User: The target is a DUF1090 domain-containing protein from Alteromonadales: MKVDYKLGLFILVCVSSNAFASASDCRDLKACERKFCEINYQLSIAKSNNNEFKVDGLTKALKYAKENCSIQGLRDDLLDKIDDKMADIEGYRQDLNEAESDNETDKIEKYQRKIKEKEEDISELEIELAELQ
The starting minibinder, 71 residues long, is: SLELTLETMKIIREAAKKSPAEVKRVRKYIKQLHLEGRITEKTYLFLMRYAYAVGAIYAKIRKARKAGLIQ

Computed backbone of the complex, before any changes:
Amino acid sequence: MKVDYKLGLFILVCVSSNAFASASDCRDLKACERKFCEINYQLSIAKSNNNEFKVDGLTKALKYAKENCSIQGLRDDLLDKIDDKMADIEGYRQDLNEAESDNETDKIEKYQRKIKEKEEDISELEIELAELQ
Amino acid sequence: SLELTLETMKIIREAAKKSPAEVKRVRKYIKQLHLEGRITEKTYLFLMRYAYAVGAIYAKIRKARKAGLIQ
């Protein structure tokens, strides 16, 4: 009973790690701060391994990221990805028009599927953009 | 501004009547307007979606005319 209760409590604390995991859990942080958190995590691993090359490189990467990462920069990256997906759709629409002219049913279905997939990608990127900030 | 947005929509329609290449040039212009701060991010996304939709419509119109289905 003592071992089972303490083991269960100890396992719950270790498995849940809710008190300690939250300090290292980068996924709940905002865009730039998540990036800093991930670099710091890699830096802590490099330090524990006594890897001085990685420590130096990651320290420089963190400094560069802090000087250059911005919410607007991340928004612009998402806008660029959306623009690329729209350009892909334009290309697939031209391919679809050609397939329709040639009555190539398998190609028609293929390009319709590709267009739908890109439209879904855009919707996901617009959600990311709305959540950023 | 509303005036710039409406003017740009007219530019998009005229480009789409001409060719897909002209629509592509107008999309670059829309991107430049946003980079210069002359339109908001919301207006940018609206204008890009508008250019895509109108471009697709005129591509279908050109195809139908070439096939003799419409005047």
Where do they meet?

Model: On a helical face of the target, where Leu79, Ile82, Met86 and Leu129 lie among mostly acidic residues. From binder helix 2, Arg27 and Lys31 form salt bridges with Glu90 and Asp80, while helix 3 lays Tyr44, Leu45, Arg49 and Tyr52 along the surface. All structures and binding effects here are computed, and none is measured. Each mutant is compared with the parent, the best design up to that point.

User: What does R27K+E41K+L45E do?

Model: Predicted affinity decreases sharply. In the parent, Arg27 pairs with target Glu90, Glu41 pairs with Arg75, and Leu45 rests against Leu79 and Ile82. The mutant cannot be placed reliably. A charge facing that nonpolar pair may be costly, but the three edits are not separated.

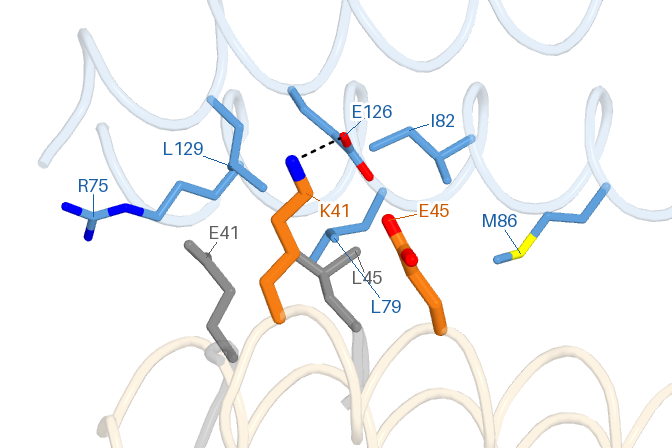
L45E and E41K, with old side chains in gray, new ones in orange, and target residues including Arg75, Leu79 and Ile82 in blue. Dashes in these pictures mark polar contacts in a single prediction; the discussion ignores those that don't recur across predictions.

User: What about Y44F?

Model: It is far superior by the score and becomes the parent. Either ring touches target Leu79, so losing the hydroxyl probably suits a nonpolar setting. Binder Lys31, Met48 and Tyr52 also gain contacts with target Asp83, while Lys63 loses its hydrogen bond to the backbone of Asn97.

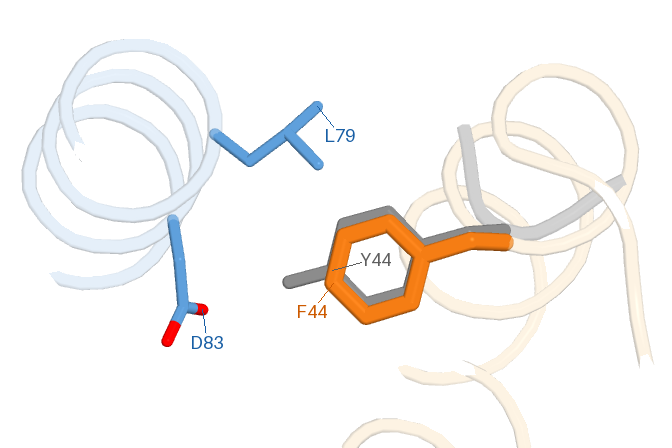
Y44F beside target Leu79 and Asp83.

User: And L45K?

Model: The calculation strongly disfavors it. Binder Leu45 lies against target Leu79 and Ile82, and with lysine no dependable binding mode emerges. Those hydrocarbon neighbors presumably cannot compensate a charged group for the water it would shed.

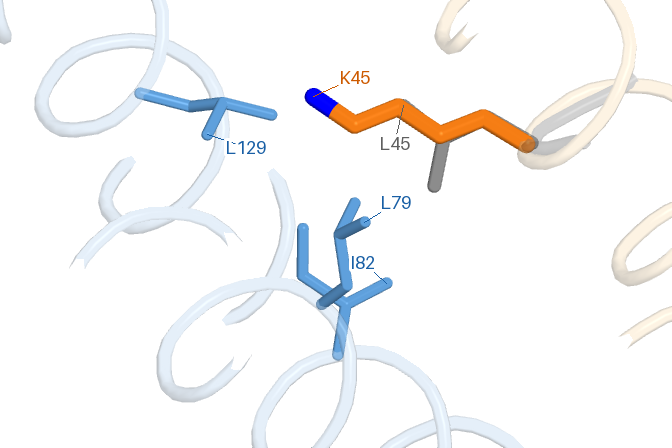
L45K overlaid on the parent's pose, with target Leu79, Ile82 and Leu129.

User: How does H34F fare?

Model: It comes out ahead in the prediction and is kept. His34, on binder helix 2, only grazes target Asp76 and Leu79, whereas phenylalanine sits against Arg75, Leu79 and Leu129, likely covering the nonpolar patch better. The binder shifts: its Arg27 gains a salt bridge to Asp83 as Lys31 loses one, its Leu35 backbone hydrogen-bonds to Gln72, and its Glu41 leaves Arg75 and Leu79.

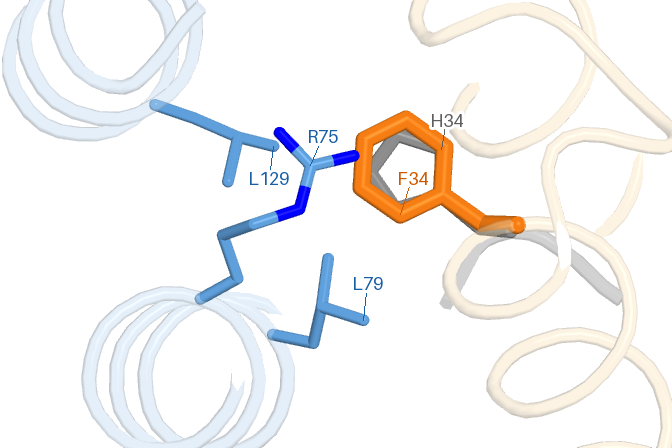
H34F with target Arg75, Leu79 and Leu129, the old binder overlaid on the new pose.

User: What happens with K31Q+L35I+E41Q?

Model: The predicted effect is strongly negative. The parent's Lys31 pairs with target Asp76 and Asp80, its Leu35 contacts Arg75, Asp76 and Leu79, and its Glu41 touches Leu129. The mutant sits differently, with no lasting contact at any edited position. The lost salt bridges may matter, though no edit can be singled out.

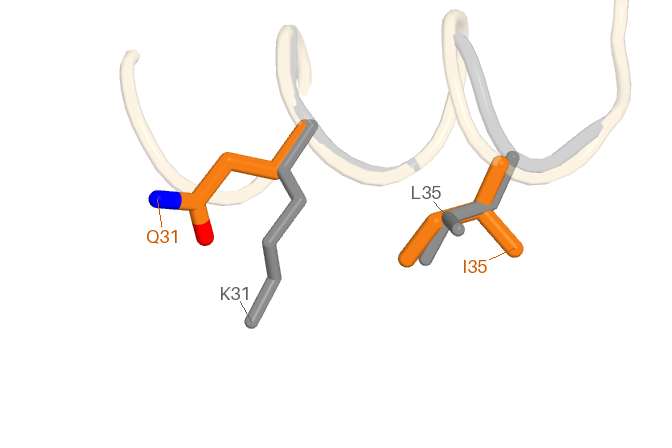
L35I and K31Q, with the old binder superimposed on the new pose.

User: What about F34Y?

Model: Predicted affinity is essentially unchanged, and the parent keeps Phe34. Tyrosine still touches target Leu79 and Leu129, giving up Arg75 and adding a hydrogen bond to Gln133, while binder Phe44 loses contact with Ile82. The gains and losses may cancel.

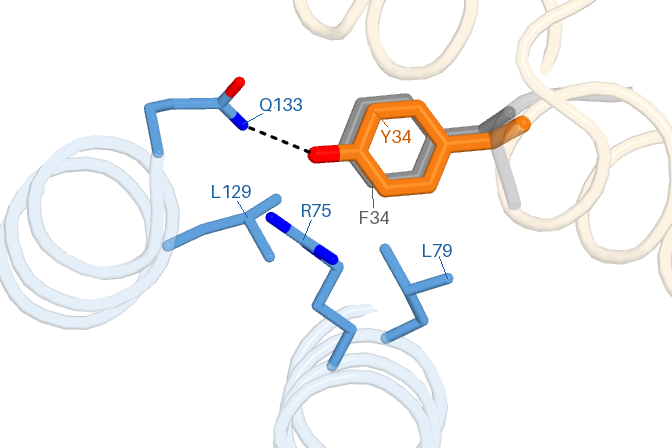
F34Y among target Arg75, Leu79, Leu129 and Gln133.

User: And R25K+K31S+F34Y?

Model: This mutant is inferior by the score. Binder position 25 has no stable target contact before or after, and in the altered pose positions 31 and 34 lose theirs. Since F34Y alone is neutral, removing Lys31's salt bridges to target Asp76 and Asp80 is the likeliest cause.

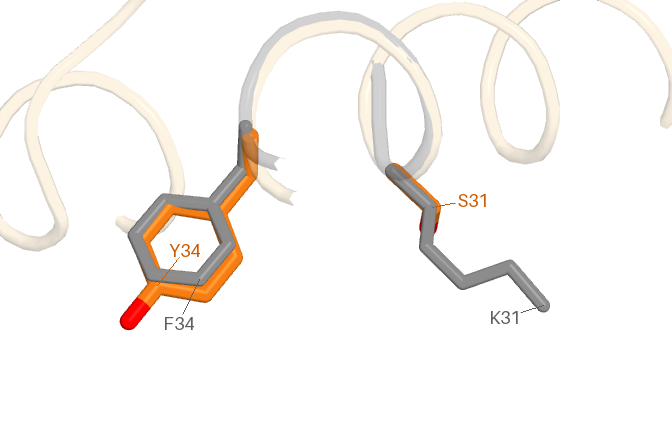
F34Y and K31S, with the old binder overlaid on the new pose.

User: What does R27L do?

Model: It falls far behind in the prediction. The parent's Arg27 forms a salt bridge with target Asp83, which leucine cannot make, and the mutant's placement becomes uncertain. This suggests that the charge pair helps anchor helix 2.

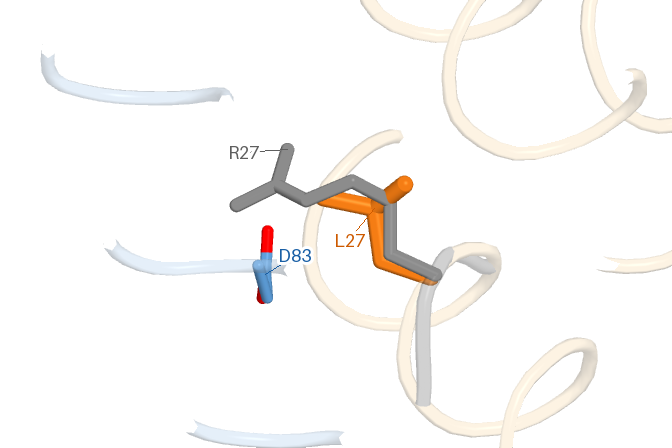
R27L placed on the parent's pose, with target Asp83.

User: How about R27F+F34V+F44S?

Model: Predicted affinity decreases greatly. The binder docks differently, losing Arg27's bridge to target Asp83 and the contacts of both Phe34 and Phe44 around Leu79. None of the replacements engages the target steadily, and their separate shares of the loss are unknown.

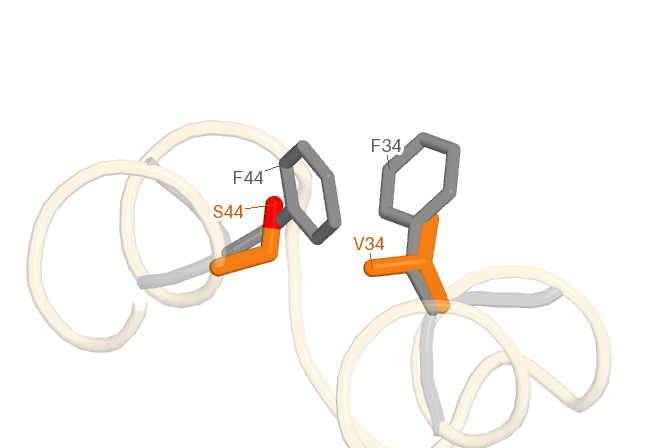
F34V and F44S, with the old binder superimposed on the new pose.

User: What is the effect of L45A?

Model: It is heavily disfavored by the calculation. In this parent Leu45 reaches target Ile82 and Glu126, while alanine holds no contact and the binder moves. Being nonpolar is apparently not enough here without the size to reach the target.

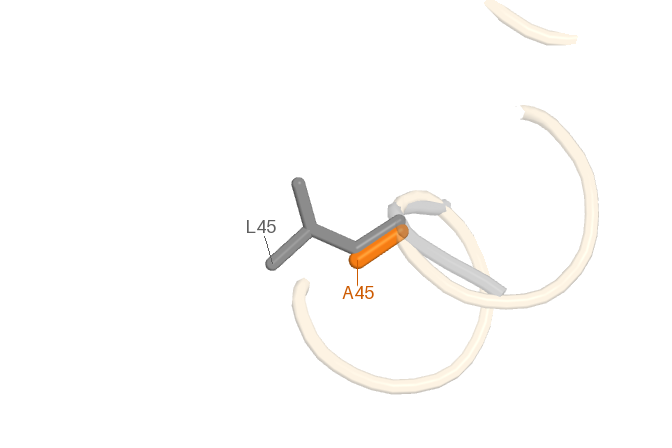
L45A, with the old binder overlaid on the new pose.

User: And K31N?

Model: The mutant is far inferior by the score. Binder Lys31 bridges to target Asp76 and Asp80 and leans on Leu79; with asparagine, no trustworthy arrangement is found. Lysine's charge and its long hydrocarbon stem probably both contribute, and short, neutral asparagine offers neither.

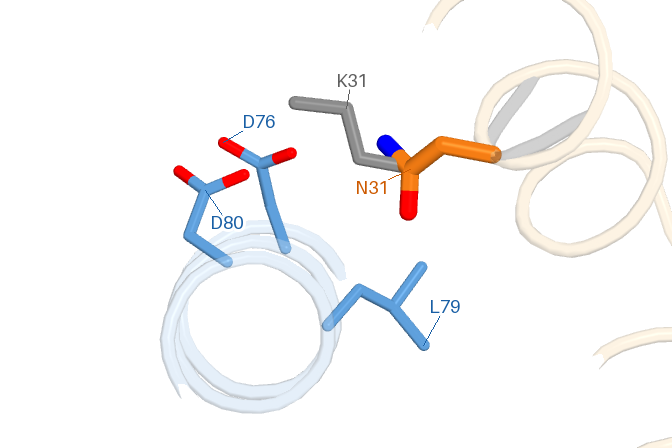
K31N set on the parent's pose, with target Asp76, Leu79 and Asp80.

User: How does F34W fare?

Model: Its predicted effect is large and negative. Binder Phe34 fits against target Arg75, Leu79 and Leu129, but the mutant has no well-defined placement. As tyrosine is tolerated, tryptophan's double ring may be too bulky, though there are no new contacts to confirm this.

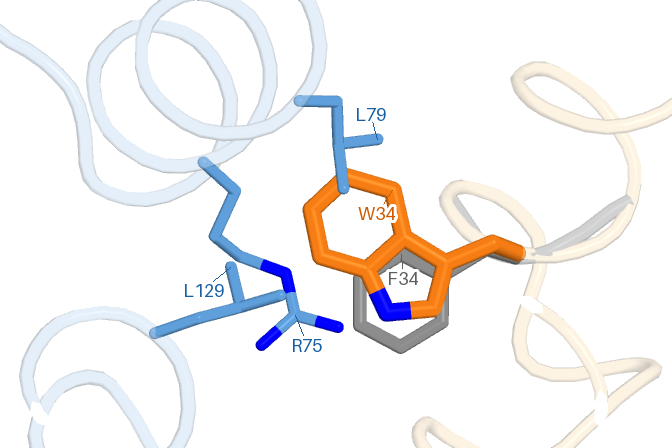
F34W overlaid on the parent's pose, with target Arg75, Leu79 and Leu129.

User: What about L45D?

Model: It comes out behind in the prediction. The leucine's contacts with target Ile82 and Glu126 vanish, and the binder settles differently, leaving aspartate without a steady partner. A short acid is plausibly a poor match for both a nonpolar neighbor and an acidic one.

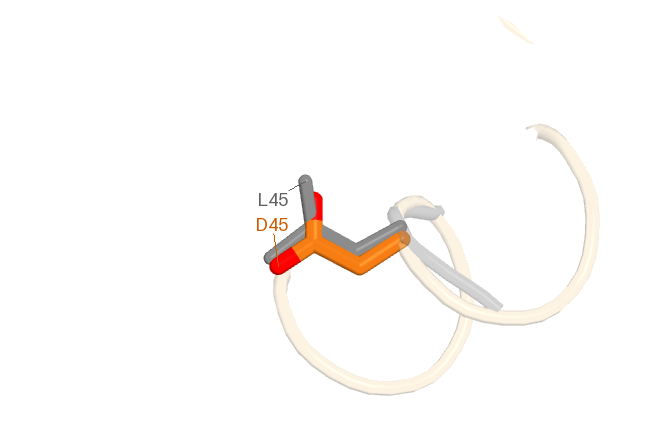
L45D, with the old binder superimposed on the new pose.

User: And L35D?

Model: Predicted affinity decreases steeply. The parent's Leu35 lies across target Arg75, Asp76 and Leu79, with its backbone hydrogen-bonded to Gln72. In the mutant's changed pose those contacts are gone, and the aspartate sits near Asp76. Charge repulsion likely compounds the lost packing.

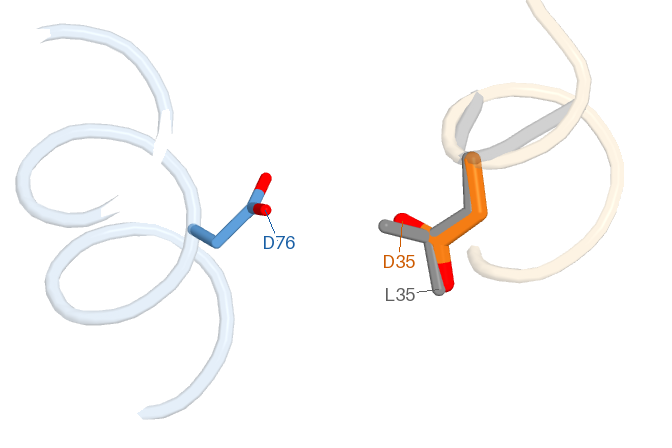
L35D with target Asp76, the old binder overlaid on the new pose.

User: What does I11L+E41T+L45F do?

Model: The calculation favors it, and all three edits are carried forward. Binder Phe45 keeps the leucine's contacts with target Ile82 and Glu126 and adds Met86 and Ile122. Thr41 gives up the glutamate's contacts with target Leu129 and Ala130, but touches Glu126 without a like charge. Position 11, on binder helix 1, makes no lasting contact either way. Elsewhere, binder Lys31 regains Asp83 and Phe44 loses Ile82. Broader packing and less repulsion could both help, but neither is isolated.

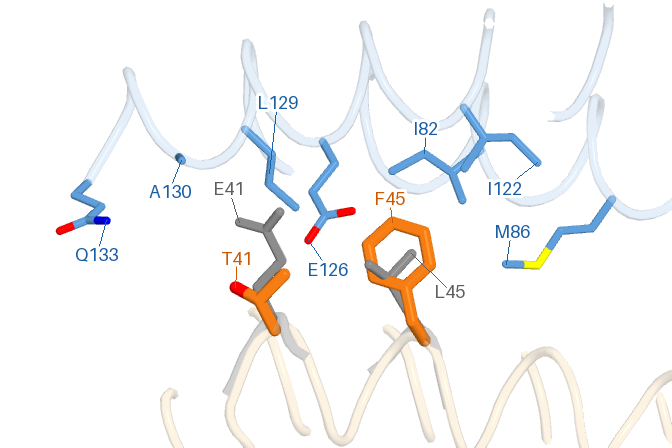
L45F and E41T with target residues including Ile82, Met86, Ile122 and Glu126.

User: How about R27A+K31Y+F45N?

Model: The predicted effect is negative. Binder Arg27 and Lys31 had paired with target Asp83, Lys31 also with Asp80, and Phe45 had covered Ile82, Met86 and Ile122. The mutant takes another pose in which none of the new side chains holds a contact. Charge pairing and packing go together, so either could be responsible.

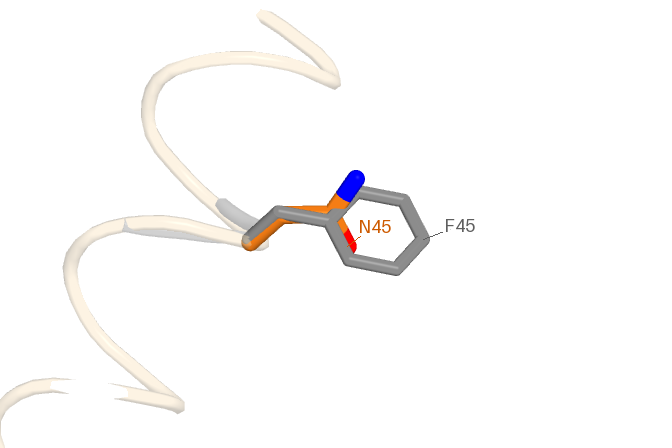
F45N, with the old binder overlaid on the new pose.

User: Which design ranks highest overall?

Model: The one carrying I11L+H34F+E41T+Y44F+L45F, which is far superior to the start by the score and has a confidently predicted interface. Its sequence is: SLELTLETMKLIREAAKKSPAEVKRVRKYIKQLFLEGRITTKTFFFLMRYAYAVGAIYAKIRKARKAGLIQ

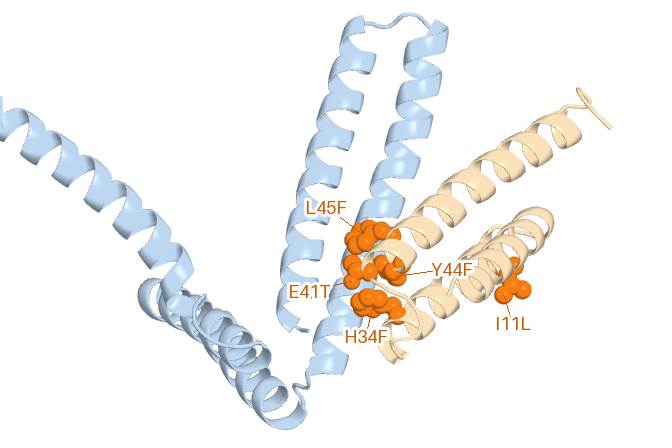
The final complex, with the target in pale blue, the binder in pale orange, and side chains that differ from the start as orange spheres.

User: So what does this target want from a binder?

Model: The predictions favor a nonpolar core flanked by positive charges. Binder Phe34, Leu35 and Phe44 gather around target Leu79, while Phe45 covers Ile82, Met86 and Ile122. Position 34 does best with phenylalanine or tyrosine, position 44 with phenylalanine over tyrosine, and position 45 with a large hydrophobic side chain.

Around that core, binder Arg27 pairs with target Asp83, and Lys31 with Asp80 and Asp83. Binder Met48, Arg49 and Tyr52 line Met86, with Arg49 also bridging to Glu119, although no mutant tests them. A neutral residue at binder position 41 may suit nearby target Glu126, but the evidence comes only from combined edits.

The predictions disfavor removing the binder's positive charge at 27 or 31, putting tryptophan at 34 or aspartate at 35, and making position 45 small or charged.